The surface of peptide deformylase covered by this nanobody is assembled from loops, strands and helices. It combines a largely hydrophobic cluster of side chains with loops that offer backbone groups for hydrogen bonding. The enzyme comes from Bacillota. Every structure here is modeled, and every verdict on binding is a prediction drawn from the modeled interface, not a measurement.

Target sequence: MAVLDVIKAGHPVLKQVAEPVDYVNKKLRALIDDMAETMYETQGVGLAAPQVAVSKRIIVVDDQVGSGLIALINPEIMHAEGTQVGPEGCLSVPGYFGDVERFERITVKGIDPYNKKVTIKAEGFLARIFQHEIDHLEGHLFIEKATNLRLISDHPEEKEIV

Starting nanobody: QVQLVESGGGLVQPGGSLRLSCAASGITFSLSAVGWYRQAPGKQRELVARSASDGTTEYADSVKGRFTISRDNDKSTVYLQMNSLKPEDTAVYYCNIKEPIAERFKVRDSWGQGTQVTVSS

A model of the two together, with the target as the first chain:
């Protein structure tokens, strides 16, 4: 497994609509493993394949407080209800965070790394993570939706500890 | 700032019991996953017990039925009740807390300094 480079805002892949995956083979499973390792190495809670310069509809998510690792291919939101407003940040937009309105509860369908159909119900923060990562597959960054966009502190060790 | 204060370790005979405590400050404890890991000399640190933010628990196979994790969100404290202790339970036990940091889309992973548990006849 390898830690991949995370590309930053301005890179054209982040603006592309990611391509669907017809079948998950061994190479894509290896990519998914590398994406998960990259997410954990950065202490992150989500990562989309476009962020590692692969324009495919693949996301990994782990809120690290109970959801466990979820790898989802061709994710689609099938149902959404409620609203929430809360802060988001992104590895591809370093130094900034802002408030983003998202659905409170969602149902997401897709396939797992072994080509099995899955359905996931998420709410609150987990739902926010899924919506954030799915936006990357549509070529959108959270800063397009955010209000009250702010800089992270000049003391990164305090902010990253927090 | 985050502080984790562990207590309750010590020397105990096989078959005995100990209760570990970890009091946390400077975090949103109720939203965090909390747990206990252990490390014996020459071995890798391994999970012992974990409590997810919703209270769901997970145990290592080697301790199921003997150890119980619990948490008191009002006191920001996680406990590990260890019964029927065996020599192979001898290790340094570490408190671990994972707190979501939404503005970073990250988790903050905090560790205690460790408390020694020794099970010896």
């Amino acid at each position: 497994m390898a830690v991949l480079d995370v590309i930053k805002a301005g890179h054209p892949v982040l603006k592309q609509v990611a391509e669907p995956v017809d079948y998950v083979n061994k190479k894509l499973r290896a990519l998914i493993d590398d994406m998960a390792e990259t997410m954990y190495e950065t202490q992150g809670v989500g990562l989309a394949a476009p962020q590692v310069a692969v324009s495919k509809r693949i996301i990994v998510v782990d809120d690290q407080v109970g959801s466990g690792l979820i790898a989802l291919i061709n994710p689609e939101i099938m149902h959404a209800e409620g609203t929430q407003v809360g802060p988001e940040g992104c590895l591809s937009v370093p130094g900034y965070f802002g408030d983003v309105e998202r659905f409170e509860r969602i149902t997401v369908k897709g396939i797992d790394p072994y080509n099995k159909k899955v359905t996931i119900k998420a709410e609150g923060f987990l739902a926010r993570i899924f919506q954030h990562e799915i936006d990357h597959l549509e070529g959108h960054l959270f800063i397009e939706k955010a209000t009250n966009l702010r800089l992270i502190s000049d003391h990164p060790e305090e902010k990253e500890i927090v | 700032q985050v502080q984790l204060v562990e207590s309750g370790g010590g020397l105990v005979q096989p078959g005995g019991s100990l209760r570990l405590s970890c009091a946390a400050s400077g975090i949103t404890f109720s939203l965090s996953a909390v747990g206990w890991y252990r490390q014996a000399p020459g071995k890798q640190r391994e999970l012992v017990a974990r409590s997810a933010s919703d209270g769901t628990t997970e145990y290592a196979d080697s301790v199921k039925g003997r150890f119980t994790i619990s948490r008191d969100n009002d006191k920001s404290t996680v406990y590990l009740q260890m019964n029927s202790l065996k020599p192979e339970d001898t290790a340094v036990y570490y408190c671990n807390i994972k707190e979501p940091i939404a503005e970073r889309f990250k988790v903050r992973d905090s560790w205690g300094q460790g408390t020694q548990v020794t099970v010896s006849s």

Numbering runs sequentially along each chain, without an antibody scheme. At the start, most contacts come from the binder's third binding loop, CDR3. Its Phe105 nestles among target Val45, Glu88, Gly89, Phe125, Arg128, Ile129 and His132, and makes a backbone hydrogen bond with Val45. Binder Ala33 in CDR1 and Ser53 in CDR2 meet target Val65.

## Candidate 1

How do T28I and S32A in CDR1, with R108S in CDR3, compare with the starting design?

They are strongly disfavored by the calculation. Binder Ser32 only grazes target Val65, and binder Thr28 and Arg108 have no lasting target partner, yet the edited nanobody cannot be placed reliably. The contacts do not explain this. The starting design remains the best so far.

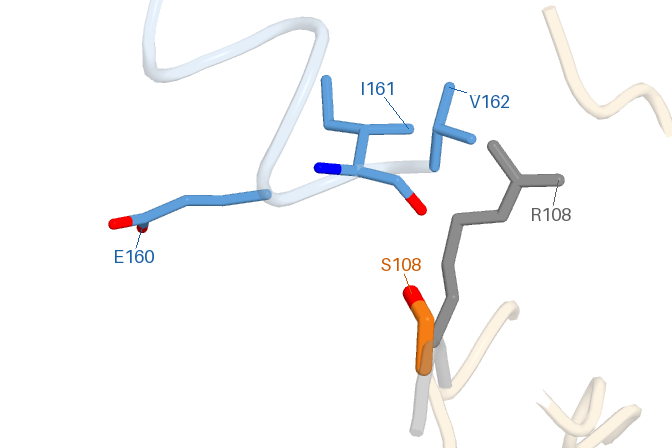
R108S is overlaid on the earlier pose near target Glu160, Ile161 and Val162, with the old side chain gray, the new one orange and target residues blue. In every panel, a dashed line is a polar contact in that particular model; the description keeps to bonds found in a majority of the models.

## Candidate 2

What follows from S53H in CDR2, with I101M and F105I in CDR3?

Predicted binding is greatly reduced, and no dependable binding mode emerges. Before the edits, binder Ser53 hydrogen-bonds to the backbone of target Val65, while binder Ile101 has no regular contact. Histidine may fit poorly in serine's place, and isoleucine may underfill the hydrophobic pocket around binder Phe105, but the effects cannot be separated.

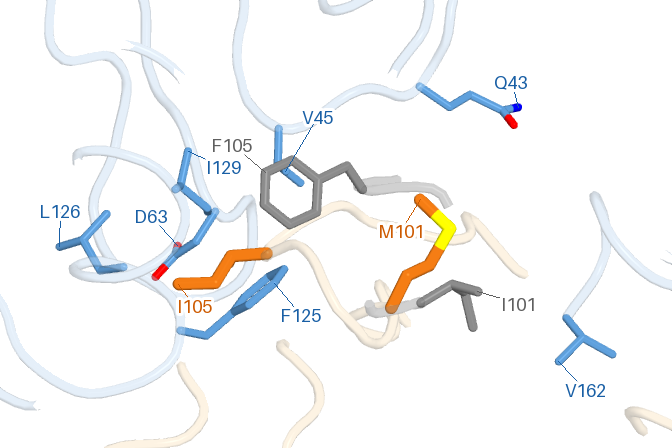
F105I and I101M are overlaid on the earlier pose, with target Val45, Phe125 and Ile129.

## Candidate 3

What happens when CDR3 takes K98N, A102H and R104N?

Predicted binding is reduced, and the nanobody sits differently. Binder residue 98 leaves a faint touch on target Gln64 and Val65 for Pro87. Binder residue 102 moves from target Phe125 to Ile152 and Asp154, and 104 from target Ile152 to Thr42. The new contacts apparently do not make up for the original arrangement.

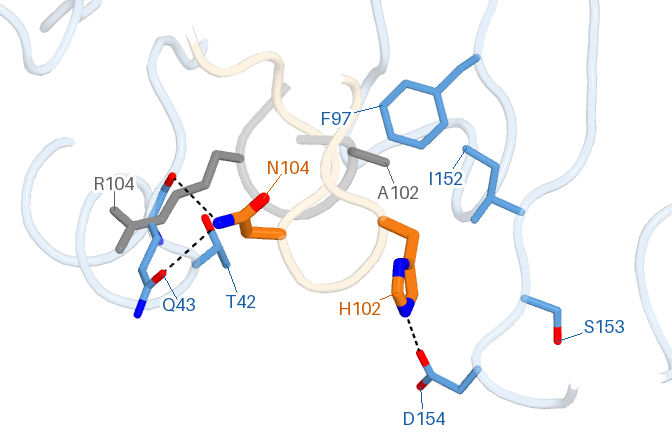
R104N and A102H appear with target Thr42, Ile152 and Asp154, the old binder superimposed on the new pose.

## Candidate 4

How does the design fare with S32T, I101R and A102D?

The calculation disfavors it heavily and finds no trustworthy placement. Of these binder positions, only Ala102 rests firmly on the target, against Phe125. A charged aspartate beside that nonpolar ring is a plausible cause, though the other edits may contribute.

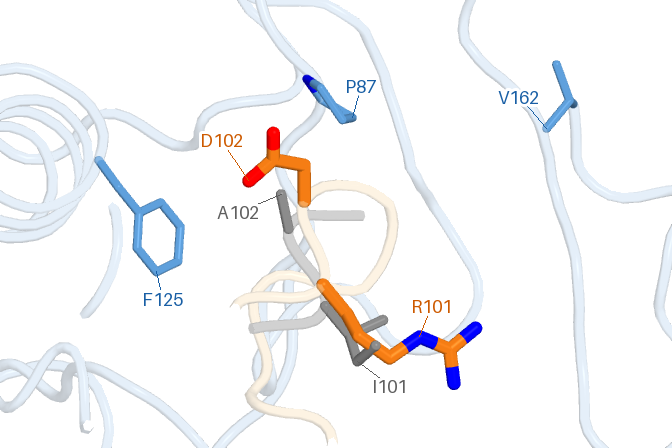
A102D and I101R are shown with target Pro87, Phe125 and Val162.

## Candidate 5

What is the effect of shortening two CDR3 side chains through I101V and E103A?

The pair is disfavored by the calculation. Binder position 101 still has no consistent partner. Binder Ala103 keeps the glutamate's contact with target Phe97 and adds Pro87, so the contacts alone do not account for the decline.

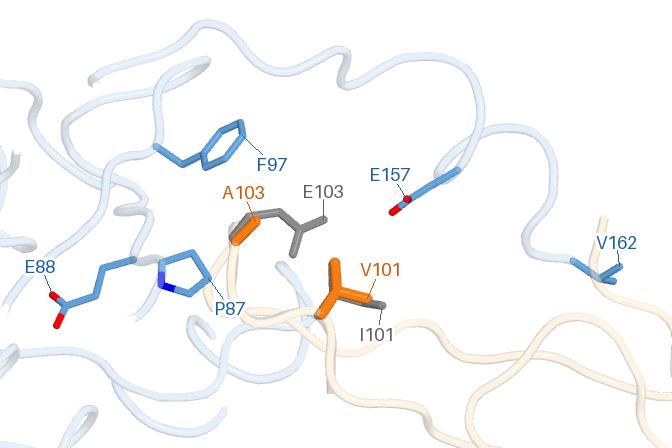
E103A and I101V are shown with target Pro87, Glu88 and Phe97.

## Candidate 6

What do A102P and K106Q, both in CDR3, do to the design?

Predicted binding is improved. Binder Pro102 keeps alanine's contact with target Phe125, adds Pro87, and gains a backbone hydrogen bond with Gly89. Proline has no amide hydrogen, so its carbonyl must be the acceptor, and its ring may hold the loop in a suitable shape. Binder Gln106 lies against target Gln43, as lysine does, and also hydrogen-bonds to the backbone of Thr42. Either edit could be responsible, and both enter the best design so far.

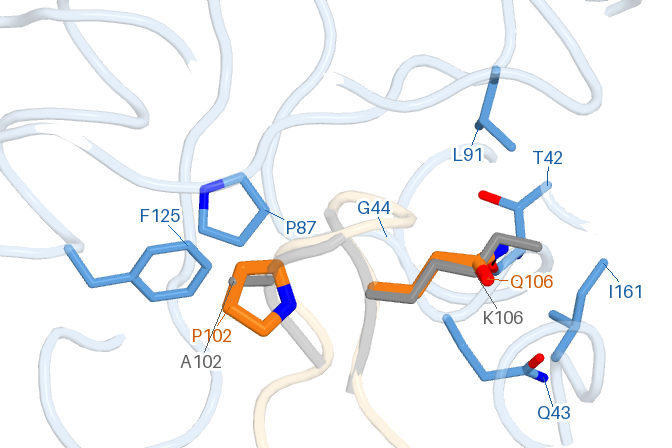
K106Q and A102P are shown with target Thr42, Gln43, Pro87 and Phe125.

## Candidate 7

Where do L31N in CDR1 and F105D in CDR3 leave the design?

They leave predicted binding far below that of the best design so far. Binder residue 31 brushes target Val65 either way. Binder Asp105 retains the backbone bond with target Val45, but loses the ring's packing and brings a negative charge close to target Glu133. Lost hydrophobic contact and charge repulsion probably act together.

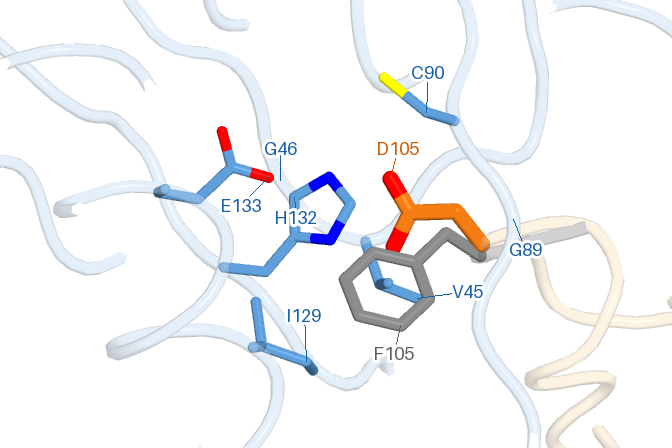
F105D is shown with target Val45, Ile129, His132 and Glu133.

## Candidate 8

What comes of editing each binding loop, with A33Y, S53T and R104H?

The set is strongly disfavored by the calculation, and its position on the target is uncertain. Binder Ala33 and Ser53 normally press against target Val65, and binder Arg104 against target Ile152. A bulky tyrosine or branched threonine could crowd the close fit at Val65.

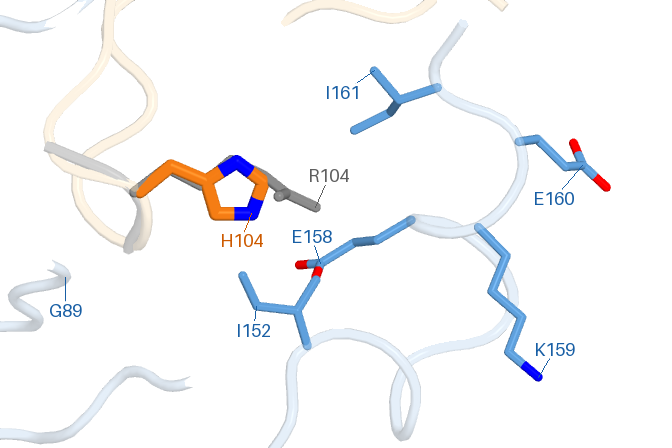
R104H is shown with target Gly89, Ile152 and Glu158.

## Candidate 9

How does R104H fare alongside S32L and A52Y instead?

Predicted binding drops steeply, with no convincing docked arrangement. Binder Ser32 and Ala52, the latter in CDR2, both skim target Val65, and Ala52 also skims Gly66. There may be little room for tyrosine here. Because R104H is shared with the previous candidate, it too remains a suspect.

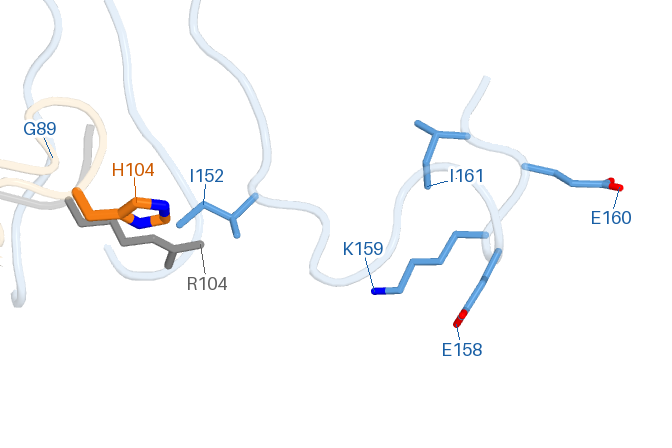
R104H appears beside target Ile152, Lys159 and Ile161.

## Candidate 10

What does the calculation make of S32G, S53D and F105Y?

It disfavors them by a wide margin and cannot settle on a placement. Tyrosine adds a hydroxyl to binder Phe105, which the pocket may not accommodate. Aspartate at binder position 53 cannot donate a side-chain hydrogen bond, as serine may do to target Val65. Glycine could also loosen CDR1.

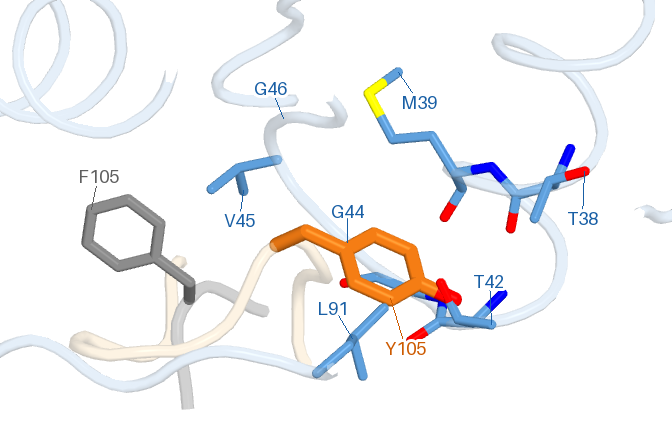
F105Y is overlaid on the earlier pose, with target Thr42, Val45 and Leu91.

## Candidate 11

How do A33L in CDR1 and E103D in CDR3 affect the design?

Predicted binding is sharply reduced, and the modeled complex is unreliable. In the best design so far, binder Ala33 meets target Val65, and binder Glu103 lies across target Pro87 and Phe97. Leucine may be too large for the first site, while aspartate keeps the charge but shortens the reach at the second.

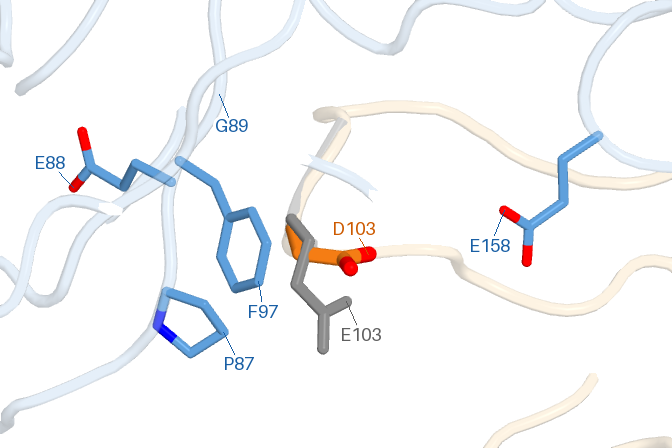
E103D is shown with target Pro87, Glu88 and Phe97.

## Candidate 12

What results from P102H and R104L in CDR3?

The result is a large reduction in predicted binding. Binder His102 still meets target Phe125, but gives up proline's contact with Pro87 and backbone bond with Gly89. Binder Pro100, though unedited, also parts from target Phe125. Since binder Leu104 preserves the contact with target Ile152, a disturbance around position 102 is the likelier explanation.

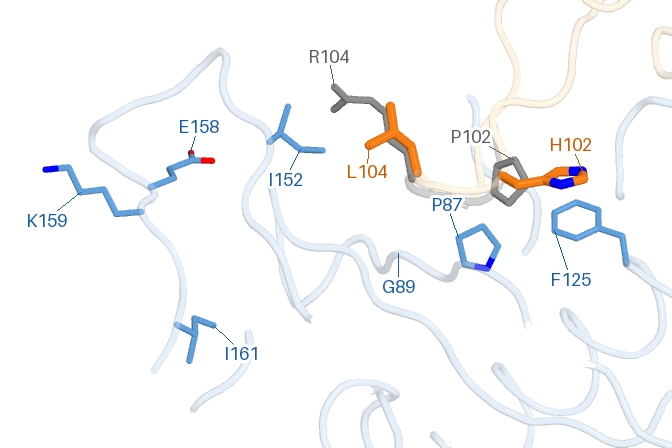
R104L and P102H are shown with target Pro87, Gly89, Phe125 and Ile152.

## Candidate 13

How do A33G, S53R and E103T compare with the best design so far?

They are disfavored by the calculation. Without alanine's methyl group, binder Gly33 hardly reaches target Val65. Binder Arg53 keeps the packing and backbone pairing with that valine, but loses serine's side-chain hydrogen bond. Binder Thr103 still contacts target Pro87 and Phe97, so the visible losses point to the Val65 patch.

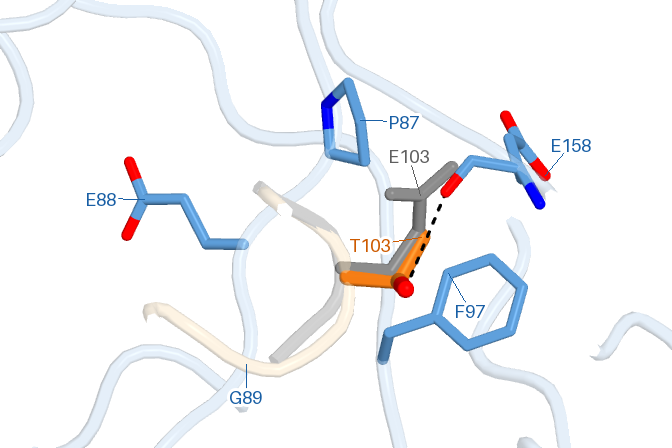
E103T is shown with target Pro87, Gly89 and Phe97.

## Candidate 14

What happens with L31V, F105Y and Q106Y together?

Predicted binding falls a long way, and no credible bound position is found. Binder Leu31 has only a glancing contact with target Val65 to lose. The CDR3 edits seem more consequential: one makes the pocket ring larger and more polar, and the other removes the glutamine that bonds to target Thr42.

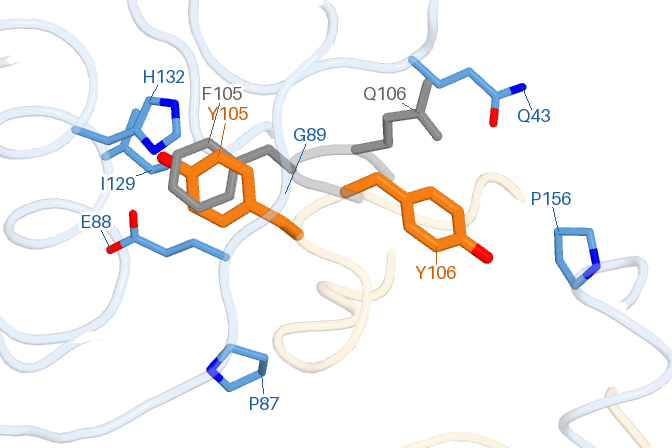
F105Y and Q106Y are shown with target Gln43, Glu88, Ile129 and His132.

## Candidate 15

How does the design respond to P102I, R104Y and F105K in CDR3?

It is strongly disfavored by the calculation and adopts another pose. Binder Lys105 lies outside the pocket, against target Gln43, Gln64 and Ile161, hydrogen-bonding to Gln64. Binder Ile102 takes over much of the pocket and keeps the backbone bond with target Gly89. Binder Tyr104 retains target Ile152, adds Leu91 and bonds to the backbone of Gly95. The swap suggests that the pocket prefers a nonpolar occupant to a charged one.

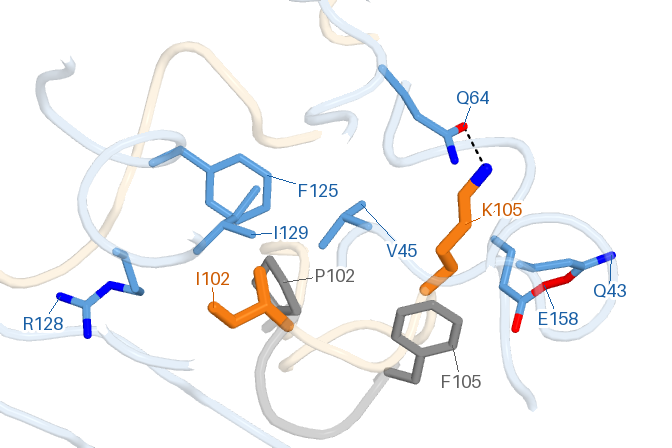
F105K and P102I appear with target Val45, Gln64 and Phe125, the old binder superimposed on the new pose.

## Candidate 16

What follows from L31S in CDR1, with K98R and R104T in CDR3?

The combination is favored by the calculation. Where binder Lys98 only brushes target Gln64 and Val65, Arg98 rests against Gln64 and hydrogen-bonds to it, plausibly through its longer reach and flat guanidinium group. Binder Ser31, like leucine, scarcely meets target Val65. Binder Thr104 trades arginine's packing against target Ile152 for light touches on Gly89, Cys90 and Ile152. K98R offers the clearest new contact but is not tested alone. All three edits join the best design so far.

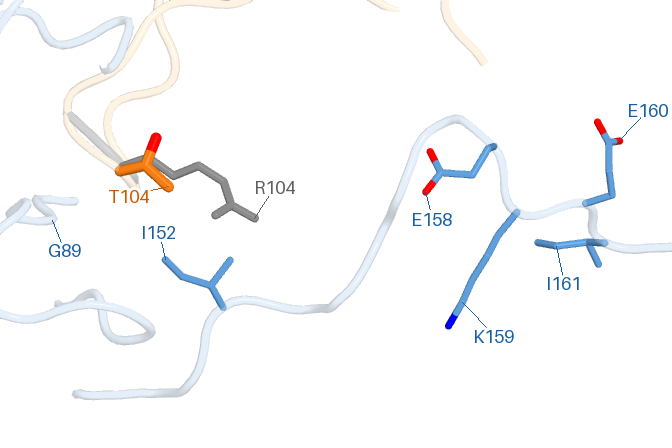
R104T is shown with target Gly89, Ile152 and Glu158.

## Candidate 17

What is the effect of R98N and R108S in CDR3?

Predicted binding is greatly reduced, leaving the nanobody without a well-defined position. Asparagine is probably too short to reproduce binder Arg98's hold on target Gln64. Binder Arg108 has no persistent target contact, but R108S also appears in Candidate 1, so an indirect role is possible. Neither edit is kept.

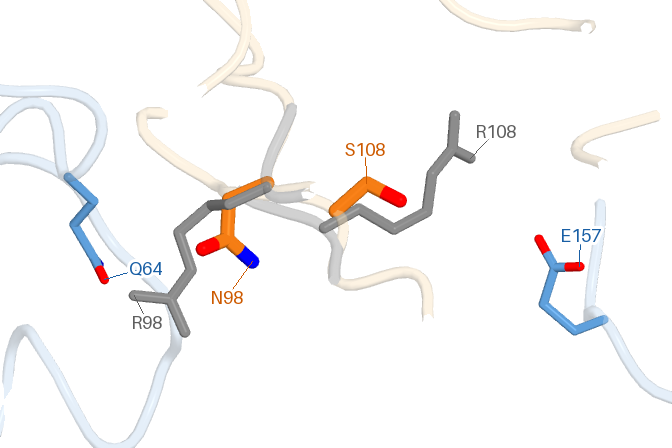
R98N and R108S are overlaid on the earlier pose, with target Gln64 and Glu157.

## The overall best design

Candidate 16 is the best overall, carrying L31S, K98R, A102P, R104T and K106Q. Its predicted binding is greatly improved over the start, and its interface is modeled with confidence.

Final sequence: QVQLVESGGGLVQPGGSLRLSCAASGITFSSSAVGWYRQAPGKQRELVARSASDGTTEYADSVKGRFTISRDNDKSTVYLQMNSLKPEDTAVYYCNIREPIPETFQVRDSWGQGTQVTVSS

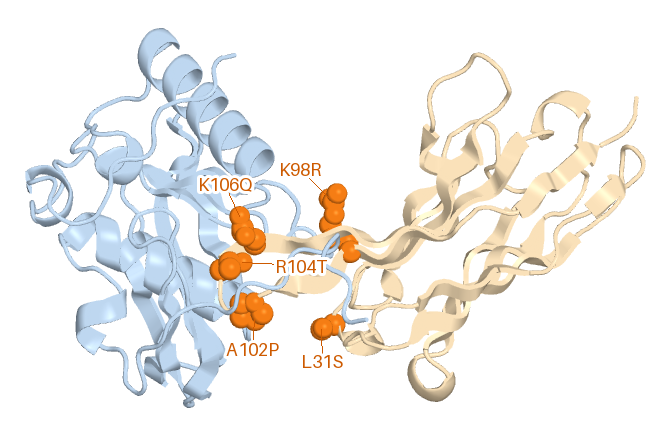
The whole final complex shows the target in pale blue and the binder in pale orange, with side chains that differ from the start as orange spheres.

## What this target wants from a binder

The predictions favor a CDR3 anchored by phenylalanine at binder position 105, in the pocket lined by target Val45, Phe125, Ile129 and His132. Every candidate with isoleucine, aspartate, tyrosine or lysine there is strongly disfavored. Because edits always come in groups, this and the other preferences are inferences.

Around that anchor, the predictions favor binder Pro100 against target Val65 and Phe125, binder Pro102 against target Pro87 and Phe125, and binder Glu103 across target Pro87 and Phe97. Long hydrogen-bonding side chains suit the polar sites: binder Arg98 for target Gln64, and binder Gln106 for the backbone of target Thr42. The loop's backbone takes part too, pairing binder positions 102, 105 and 107 with target Gly89, Val45 and Gln43, respectively.

At target Val65, the predictions favor small binder residues, with Ala33 supplying a methyl group and Ser53 a hydroxyl. They argue against bulk at this patch, charge in the phenylalanine pocket, and replacement of binder Pro102. Binder Ser32 and Arg108 also deserve caution: they contact the target little or not at all, yet every candidate that changes either has much weaker predicted binding.